Client: My target is a thioredoxin family protein from Paenibacillus, possibly just one domain of it. How does my starting minibinder sit on it?

Target: MRERNQQELRRDIWEGCRLAVLVYTPMCGTCAVAKKMLEIVGHMLQEDIIVQSNINTIPDLVQEYRISSVPALLLFNGESSEPKVIYKMESVQNLLEQIRGVCR

Starting design: GGFFSRRMRRFFEKLYDFLKREGPKSPEEMRELLKEFYKKYVEEEGEEVEEETVDILSILFNELRRGRMSVERVFRFLRFLIRLLAQ

Backbone model:
Amino acid sequence: MRERNQQELRRDIWEGCRLAVLVYTPMCGTCAVAKKMLEIVGHMLQEDIIVQSNINTIPDLVQEYRISSVPALLLFNGESSEPKVIYKMESVQNLLEQIRGVCR
Amino acid sequence: GGFFSRRMRRFFEKLYDFLKREGPKSPEEMRELLKEFYKKYVEEEGEEVEEETVDILSILFNELRRGRMSVERVFRFLRFLIRLLAQ
Repeated sequence: MRERNQQELRRDIWEGCRLAVLVYTPMCGTCAVAKKMLEIVGHMLQEDIIVQSNINTIPDLVQEYRISSVPALLLFNGESSEPKVIYKMESVQNLLEQIRGVCR
Repeated sequence: GGFFSRRMRRFFEKLYDFLKREGPKSPEEMRELLKEFYKKYVEEEGEEVEEETVDILSILFNELRRGRMSVERVFRFLRFLIRLLAQ
């Protein structure tokens, strides 16, 4: 899973990339589980659109999108700079459906 | 949690070996083999299957049914999944 910092994410968003961003912290057990779930989801997708970002590297985006906890999944549909934000990592199937529904 | 259990890994290891042995040549054949394996694993061997395992199996079935995954891609996914679950 590719890592992105704030500058890289802003560039991807500005370019209108369809993107799913896992916001995490190091040494976070629930984040590690979310990452493995999203690695599974990534194998079901035709495009490589799932990236991860350490929350400490994106302070302005955290404020802008009002990210309140980790893990958080930000879904950018490529048309708006406003992501859909998901905090509950329910299941691989739910995450796959959510990503396909937003990032199609 | 229960999502990365030894039980889940064992299920997919056995499924992989079964599918390799049967050698399906089409998504339709693979879908039928997925159903056959699950019934045998639960009914004949009496093994418990976690909700997360059924979730992934259902995804594979639907991806094959909808034409989004080939037989070869399912084998690649299972190898990846087994490695991921071994961590």

Consultant: Every structure and binding effect here is computed, not measured. The binder's fourth helix lays F77, F80, L81 and L84 along the target helix running from K36 to M44. Its third helix brings D55, I59 and E63 to a second target helix, bearing V92, Q93 and R100. Binder F3 and F4 reach in from the N-terminal loop. This design is our first reference.

Client: Binder F4 touches target V33 and K36, I59 touches M44, V92 and Q93, and E63 forms a salt bridge with R100. Would F4E+I59F+E63Q hurt the grip?

Consultant: Yes, predicted binding weakens greatly. E4 and Q63 find no lasting partner, and F59 keeps only target M44. Losing both an aromatic contact and a charge pair probably contributes.

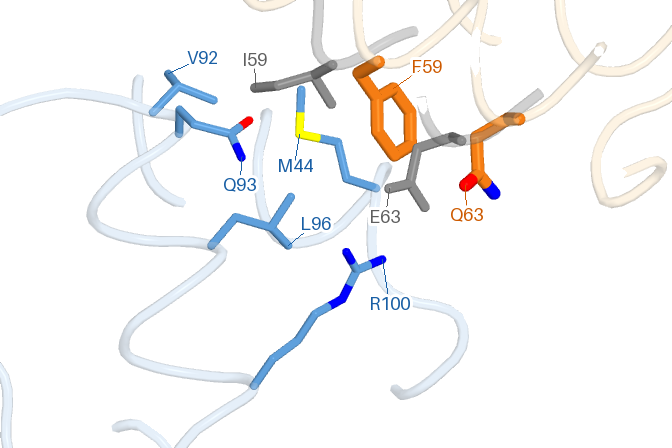
I59F and E63Q near target M44, V92, Q93 and R100, with old side chains gray, new ones orange and target residues blue. Here and below, any dashes link polar atoms that lie close in one sampled model; a bond that most other predictions lack is treated as absent in the text.

Client: Binder L60 grazes target M44, and R68 lies against the likewise positive R100. Is L60E+R68V likely to be stickier?

Consultant: No, likely far less sticky, and its placement is too uncertain to read contacts. A charge beside greasy target M44 may be costly.

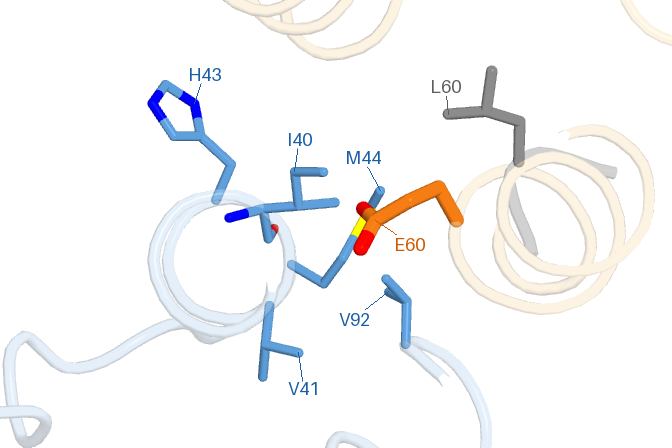
L60E, laid onto the reference pose, near target I40, M44 and V92.

Client: Binder R73 hydrogen-bonds to the target backbone at H43 and L45, and F77 covers I40, H43 and M44. Could R68E+R73Q+F77L, which also reverses the charge beside target R100, weaken the interaction?

Consultant: Yes, it likely weakens it greatly. E68 pairs with target R104, but Q73 loses the backbone bonds and L77 leaves I40. The new charge pair apparently cannot compensate.

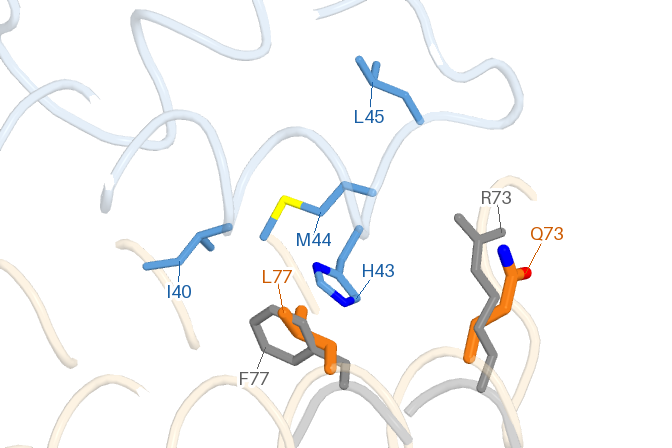
F77L and R73Q near target I40, H43, M44 and L45.

Client: Binder E32 and K35 have no steady target contact, while I59 meets target M44, V92 and Q93. How does E32S+K35E+I59T fare?

Consultant: It is predicted to fare better and becomes the reference. T59 keeps those partners, binder D55 settles against target S91 and V92, and binder S58 hydrogen-bonds to Q93. Smaller, polar threonine may seat the helix better, though the distant mutations could also matter.

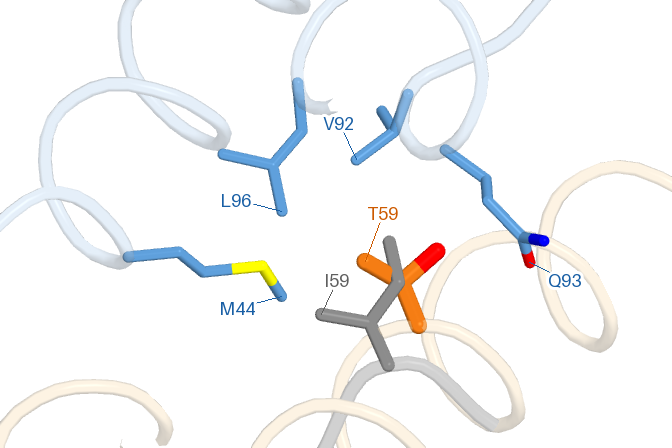
I59T near target M44, V92, Q93 and L96.

Client: Binder F3 now touches target V33 and M37, and F77 still covers I40, H43 and M44. Could F3L+F77H give a tighter hold?

Consultant: No, the modelled hold stays similar, so the reference stands. L3 keeps target M37, while H77 keeps its predecessor's partners and hydrogen-bonds to H43. A flat ring may be what this spot needs.

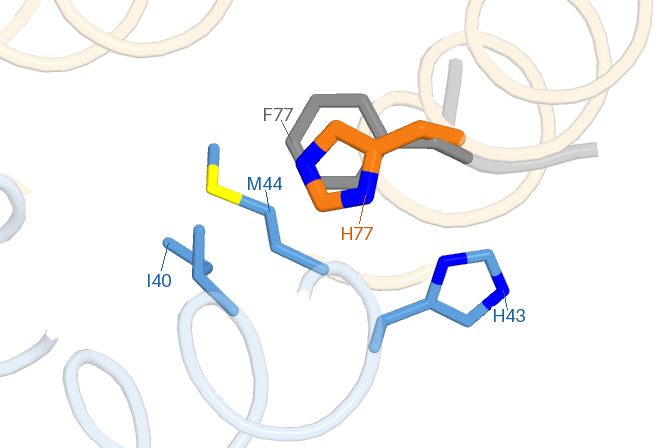
F77H near target I40, H43 and M44.

Client: Binder I56 skims target I40, M44 and V92, E63 meets L96 and R100, and L84 rests on K36 and I40. Would I56M+E63Q+L84Y hurt the grip?

Consultant: Yes, predicted binding is far weaker. M56 reaches target I40, and Y84 trades K36 for a hydrogen bond to E39. Q63 hydrogen-bonds to R100, perhaps a poor substitute for a salt bridge.

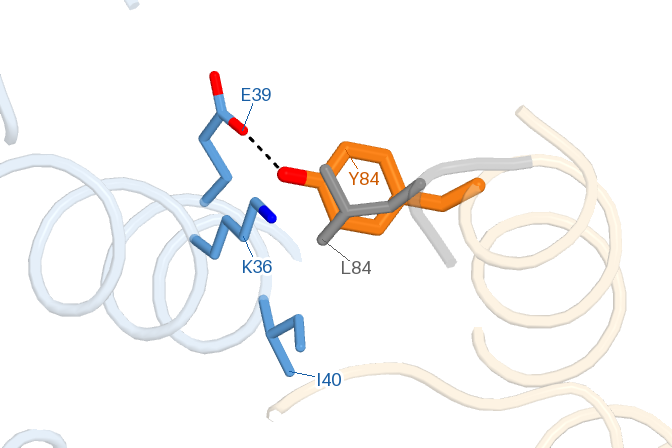
L84Y near target K36, E39 and I40.

Client: Binder L60 borders target M44, E63 pairs with R100, and R73 bonds to the backbone of H43 and M44. Is L60Q+E63R+R73I likely to be stickier?

Consultant: No, likely much less sticky, with no reliable placement. R63 could repel target R100, and isoleucine's side chain cannot hydrogen-bond, but these explanations are tentative.

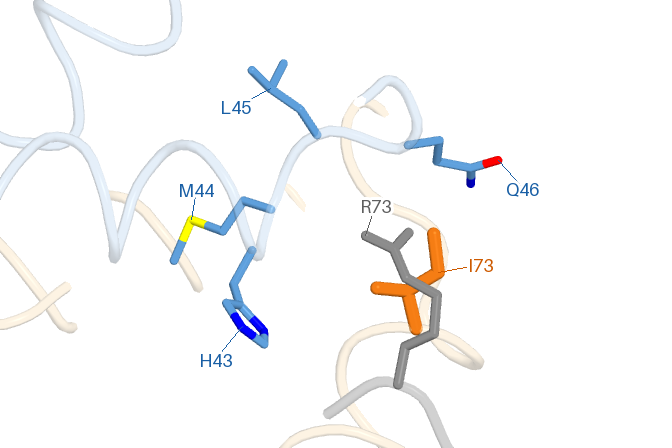
R73I, laid onto the reference pose, near target H43, M44, L45 and Q46.

Client: Binder S58 hydrogen-bonds to target Q93, and F80 lies across E39 and H43. Could S58N+F80I weaken the interaction?

Consultant: Yes, it likely weakens it. N58 only brushes target Q93, I80 keeps just H43, and binder L84 slips off K36 and I40. Isoleucine may cover this helix less well than a broad ring.

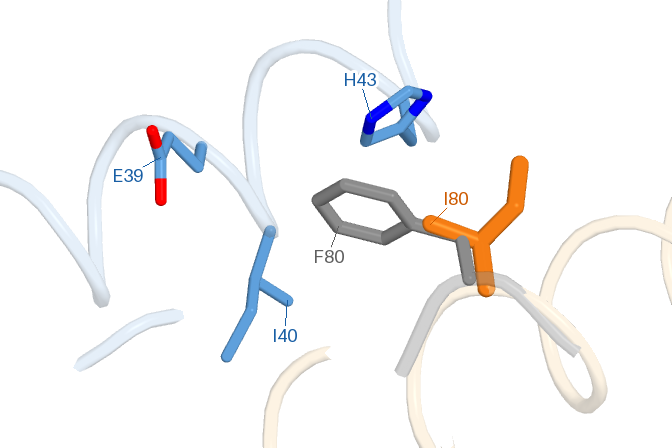
F80I near target E39, I40 and H43.

Client: Binder I56 skims the target's hydrophobic patch, E63 meets target L96 and R100, and L81 touches I40. How does I56M+E63D+L81F fare?

Consultant: Far worse, by prediction. M56 and F81 both touch target I40, and D63 keeps the salt bridge but loses L96. Binder D55 no longer nestles against target S91 and V92, so added bulk may shift the third helix.

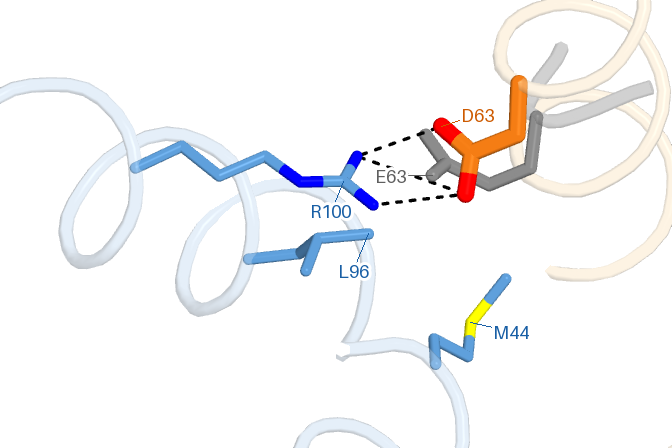
E63D near target M44, L96 and R100.

Client: Binder R9 and R31, in the first and second helices, make no steady target contact. Could R9L+R31L give a tighter hold?

Consultant: Yes, a tighter hold is predicted, making this the reference. Neither leucine engages the target, while binder I56 gains target V92 and S58 loses its bond to Q93. The contacts hardly explain the gain; steadier helices or less positive charge might.

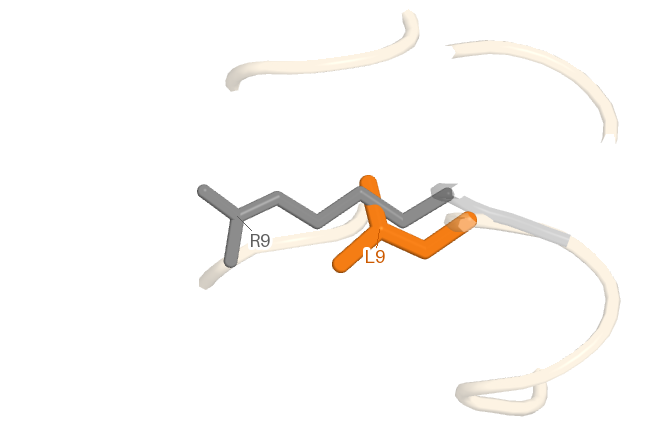
R9L, with no target residue close enough to draw.

Client: Binder R68 still abuts target R100, and R73 bonds to the H43 backbone. Would R68V+R73Y hurt the grip?

Consultant: No, predicted binding holds steady, and the reference stays. Y73 keeps that bond and touches target Q46, to which V68 hydrogen-bonds through backbone. Binder R66 now approaches target R100, possibly reintroducing the repulsion.

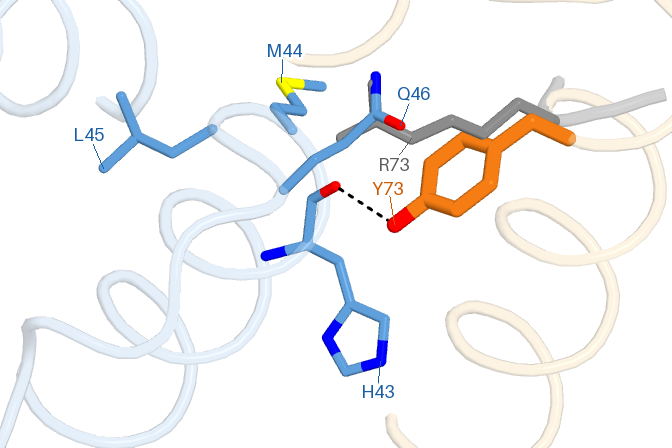
R73Y near target H43, M44, L45 and Q46.

Client: Binder F3 sits on target M37 and V92, and F80 on E39, I40 and H43. Is F3M+F80Y likely to be stickier?

Consultant: No, likely less sticky. M3 trades target V92 for V33, and Y80 loses I40. Thinner hydrophobic packing is a plausible cause.

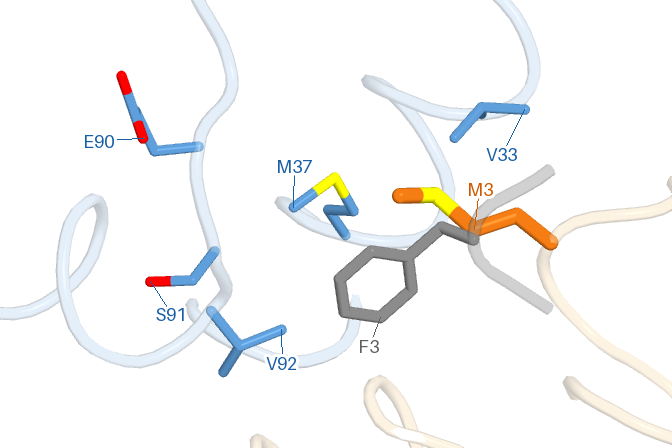
F3M near target V33, M37, S91 and V92.

Client: Binder M69 has no steady target partner, L81 touches target I40, and Q87 grazes K36. Could M69V+L81G+Q87R weaken the interaction?

Consultant: Yes, it likely weakens it greatly. V69, G81 and R87 merely brush target M44, H43 and K36, respectively. Glycine leaves nothing to press on target I40 and may loosen the helix.

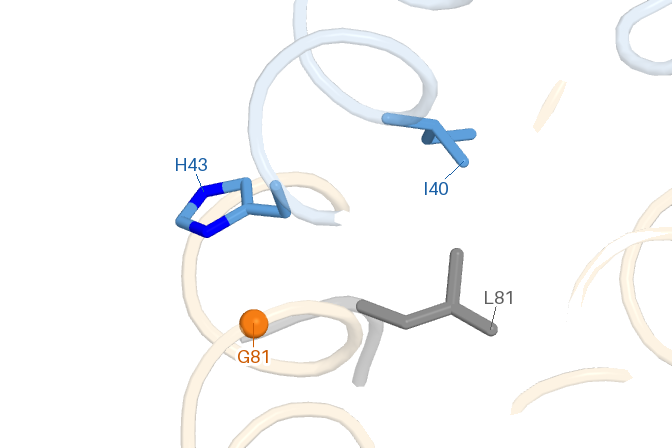
L81G near target I40 and H43.

Client: Binder D55 fits against target S91 and V92, hydrogen-bonding to the backbone of V92 and Q93, and L84 rests on K36 and I40. How does D55E+L84I fare?

Consultant: It is predicted to fare far worse. E55 keeps its contacts and adds a bond to target S91, I84 adds E39, and binder T59 loses V92. The contacts explain little, though the longer acid or the branched isoleucine could strain the fit.

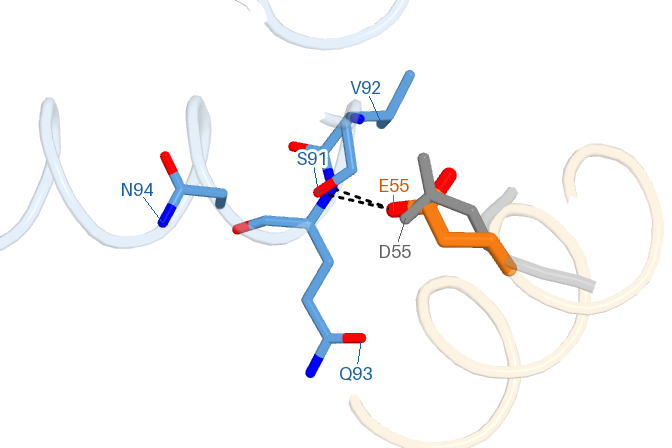
D55E near target S91, V92, Q93 and N94.

Client: Binder E35 has no steady target contact, and T59 meets target M44, V92 and Q93. Could E35K+T59I, restoring both starting residues, give a tighter hold?

Consultant: No, a much looser hold is predicted. I59 keeps the same partners, but binder D55 stops packing against target S91 and V92, and binder I56 leaves V92. This supports threonine seating the helix, although the charge at binder position 35 remains a possible cause.

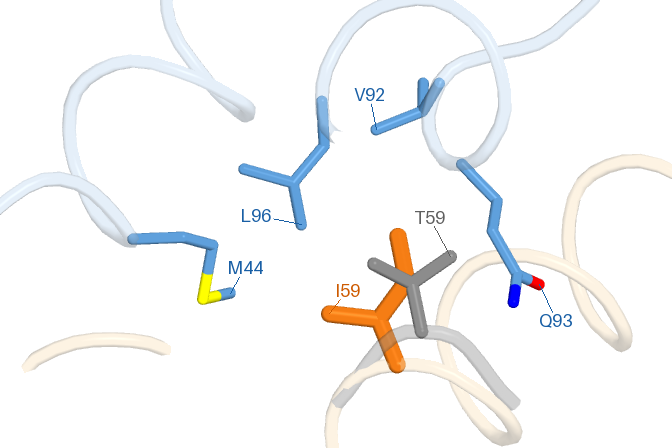
T59I near target M44, V92, Q93 and L96.

Client: Binder R73 bonds to the target's H43 backbone, and L81 touches I40. Would R73F+L81D hurt the grip?

Consultant: Yes, predicted binding weakens greatly. F73 touches target M44 and Q46 without the backbone bond, and D81 abandons I40 to hydrogen-bond with H43. An acid probably suits this hydrophobic spot poorly.

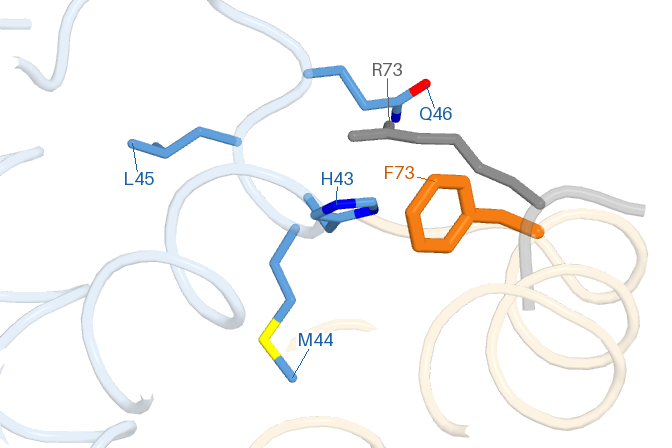
R73F near target H43, M44, L45 and Q46.

Client: Binder S58 now only grazes target Q93, E63 meets L96 and R100, and F77 covers I40, H43 and M44. Is S58N+E63I+F77W likely to be stickier?

Consultant: No, likely less sticky. N58 still grazes target Q93, and W77 keeps its coverage, adding a bond to the I40 backbone. I63 touches target M44 and L96, but the lost salt bridge may outweigh these gains.

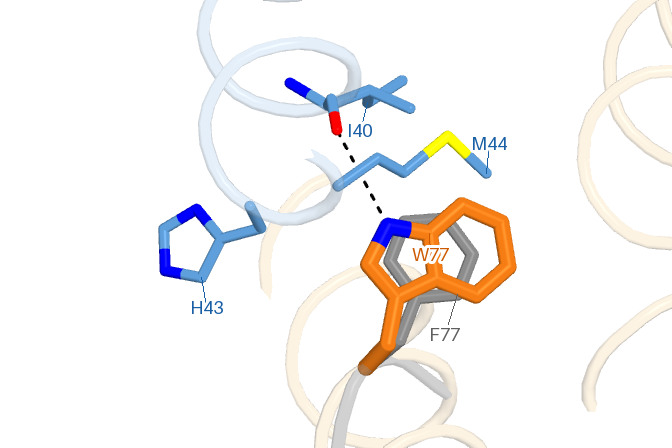
F77W near target I40, H43 and M44.

Client: Which design comes out best?

Consultant: The one carrying R9L+R31L+E32S+K35E+I59T. It is predicted to bind far better than the start, with a confidently modelled interface.

Final design: GGFFSRRMLRFFEKLYDFLKREGPKSPEEMLSLLEEFYKKYVEEEGEEVEEETVDILSTLFNELRRGRMSVERVFRFLRFLIRLLAQ

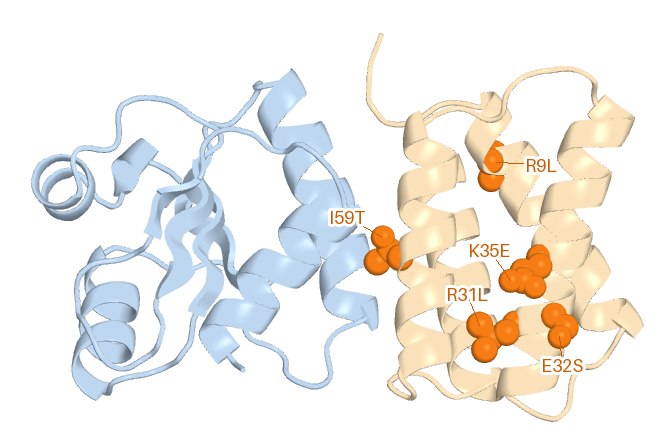
The final complex, with the target pale blue, the binder pale orange and side chains that differ from the start as orange spheres.

Client: What does this target want from a binder?

Consultant: The predictions favor hydrophobic cover over target M37, I40, M44 and V92, edged with polar contacts. On the binder, that means phenylalanine at 3, 4 and 80, leucine at 81 and 84, and a ring at 77, where histidine also seems tolerated. They favor aspartate at 55 and threonine at 59 against the start of the target's V92 helix, glutamate at 63 for target R100, and a hydrogen-bond donor at 73, arginine or tyrosine, for the H43 backbone.

They disfavor variants with polar residues at binder position 60, glycine or aspartate at 81, extra bulk at 56 or 59, or no acid at 63. Mutations always come in groups here, so each preference is an inference. Positions away from the interface also appear to matter, and extra contacts alone do not ensure stronger predicted binding.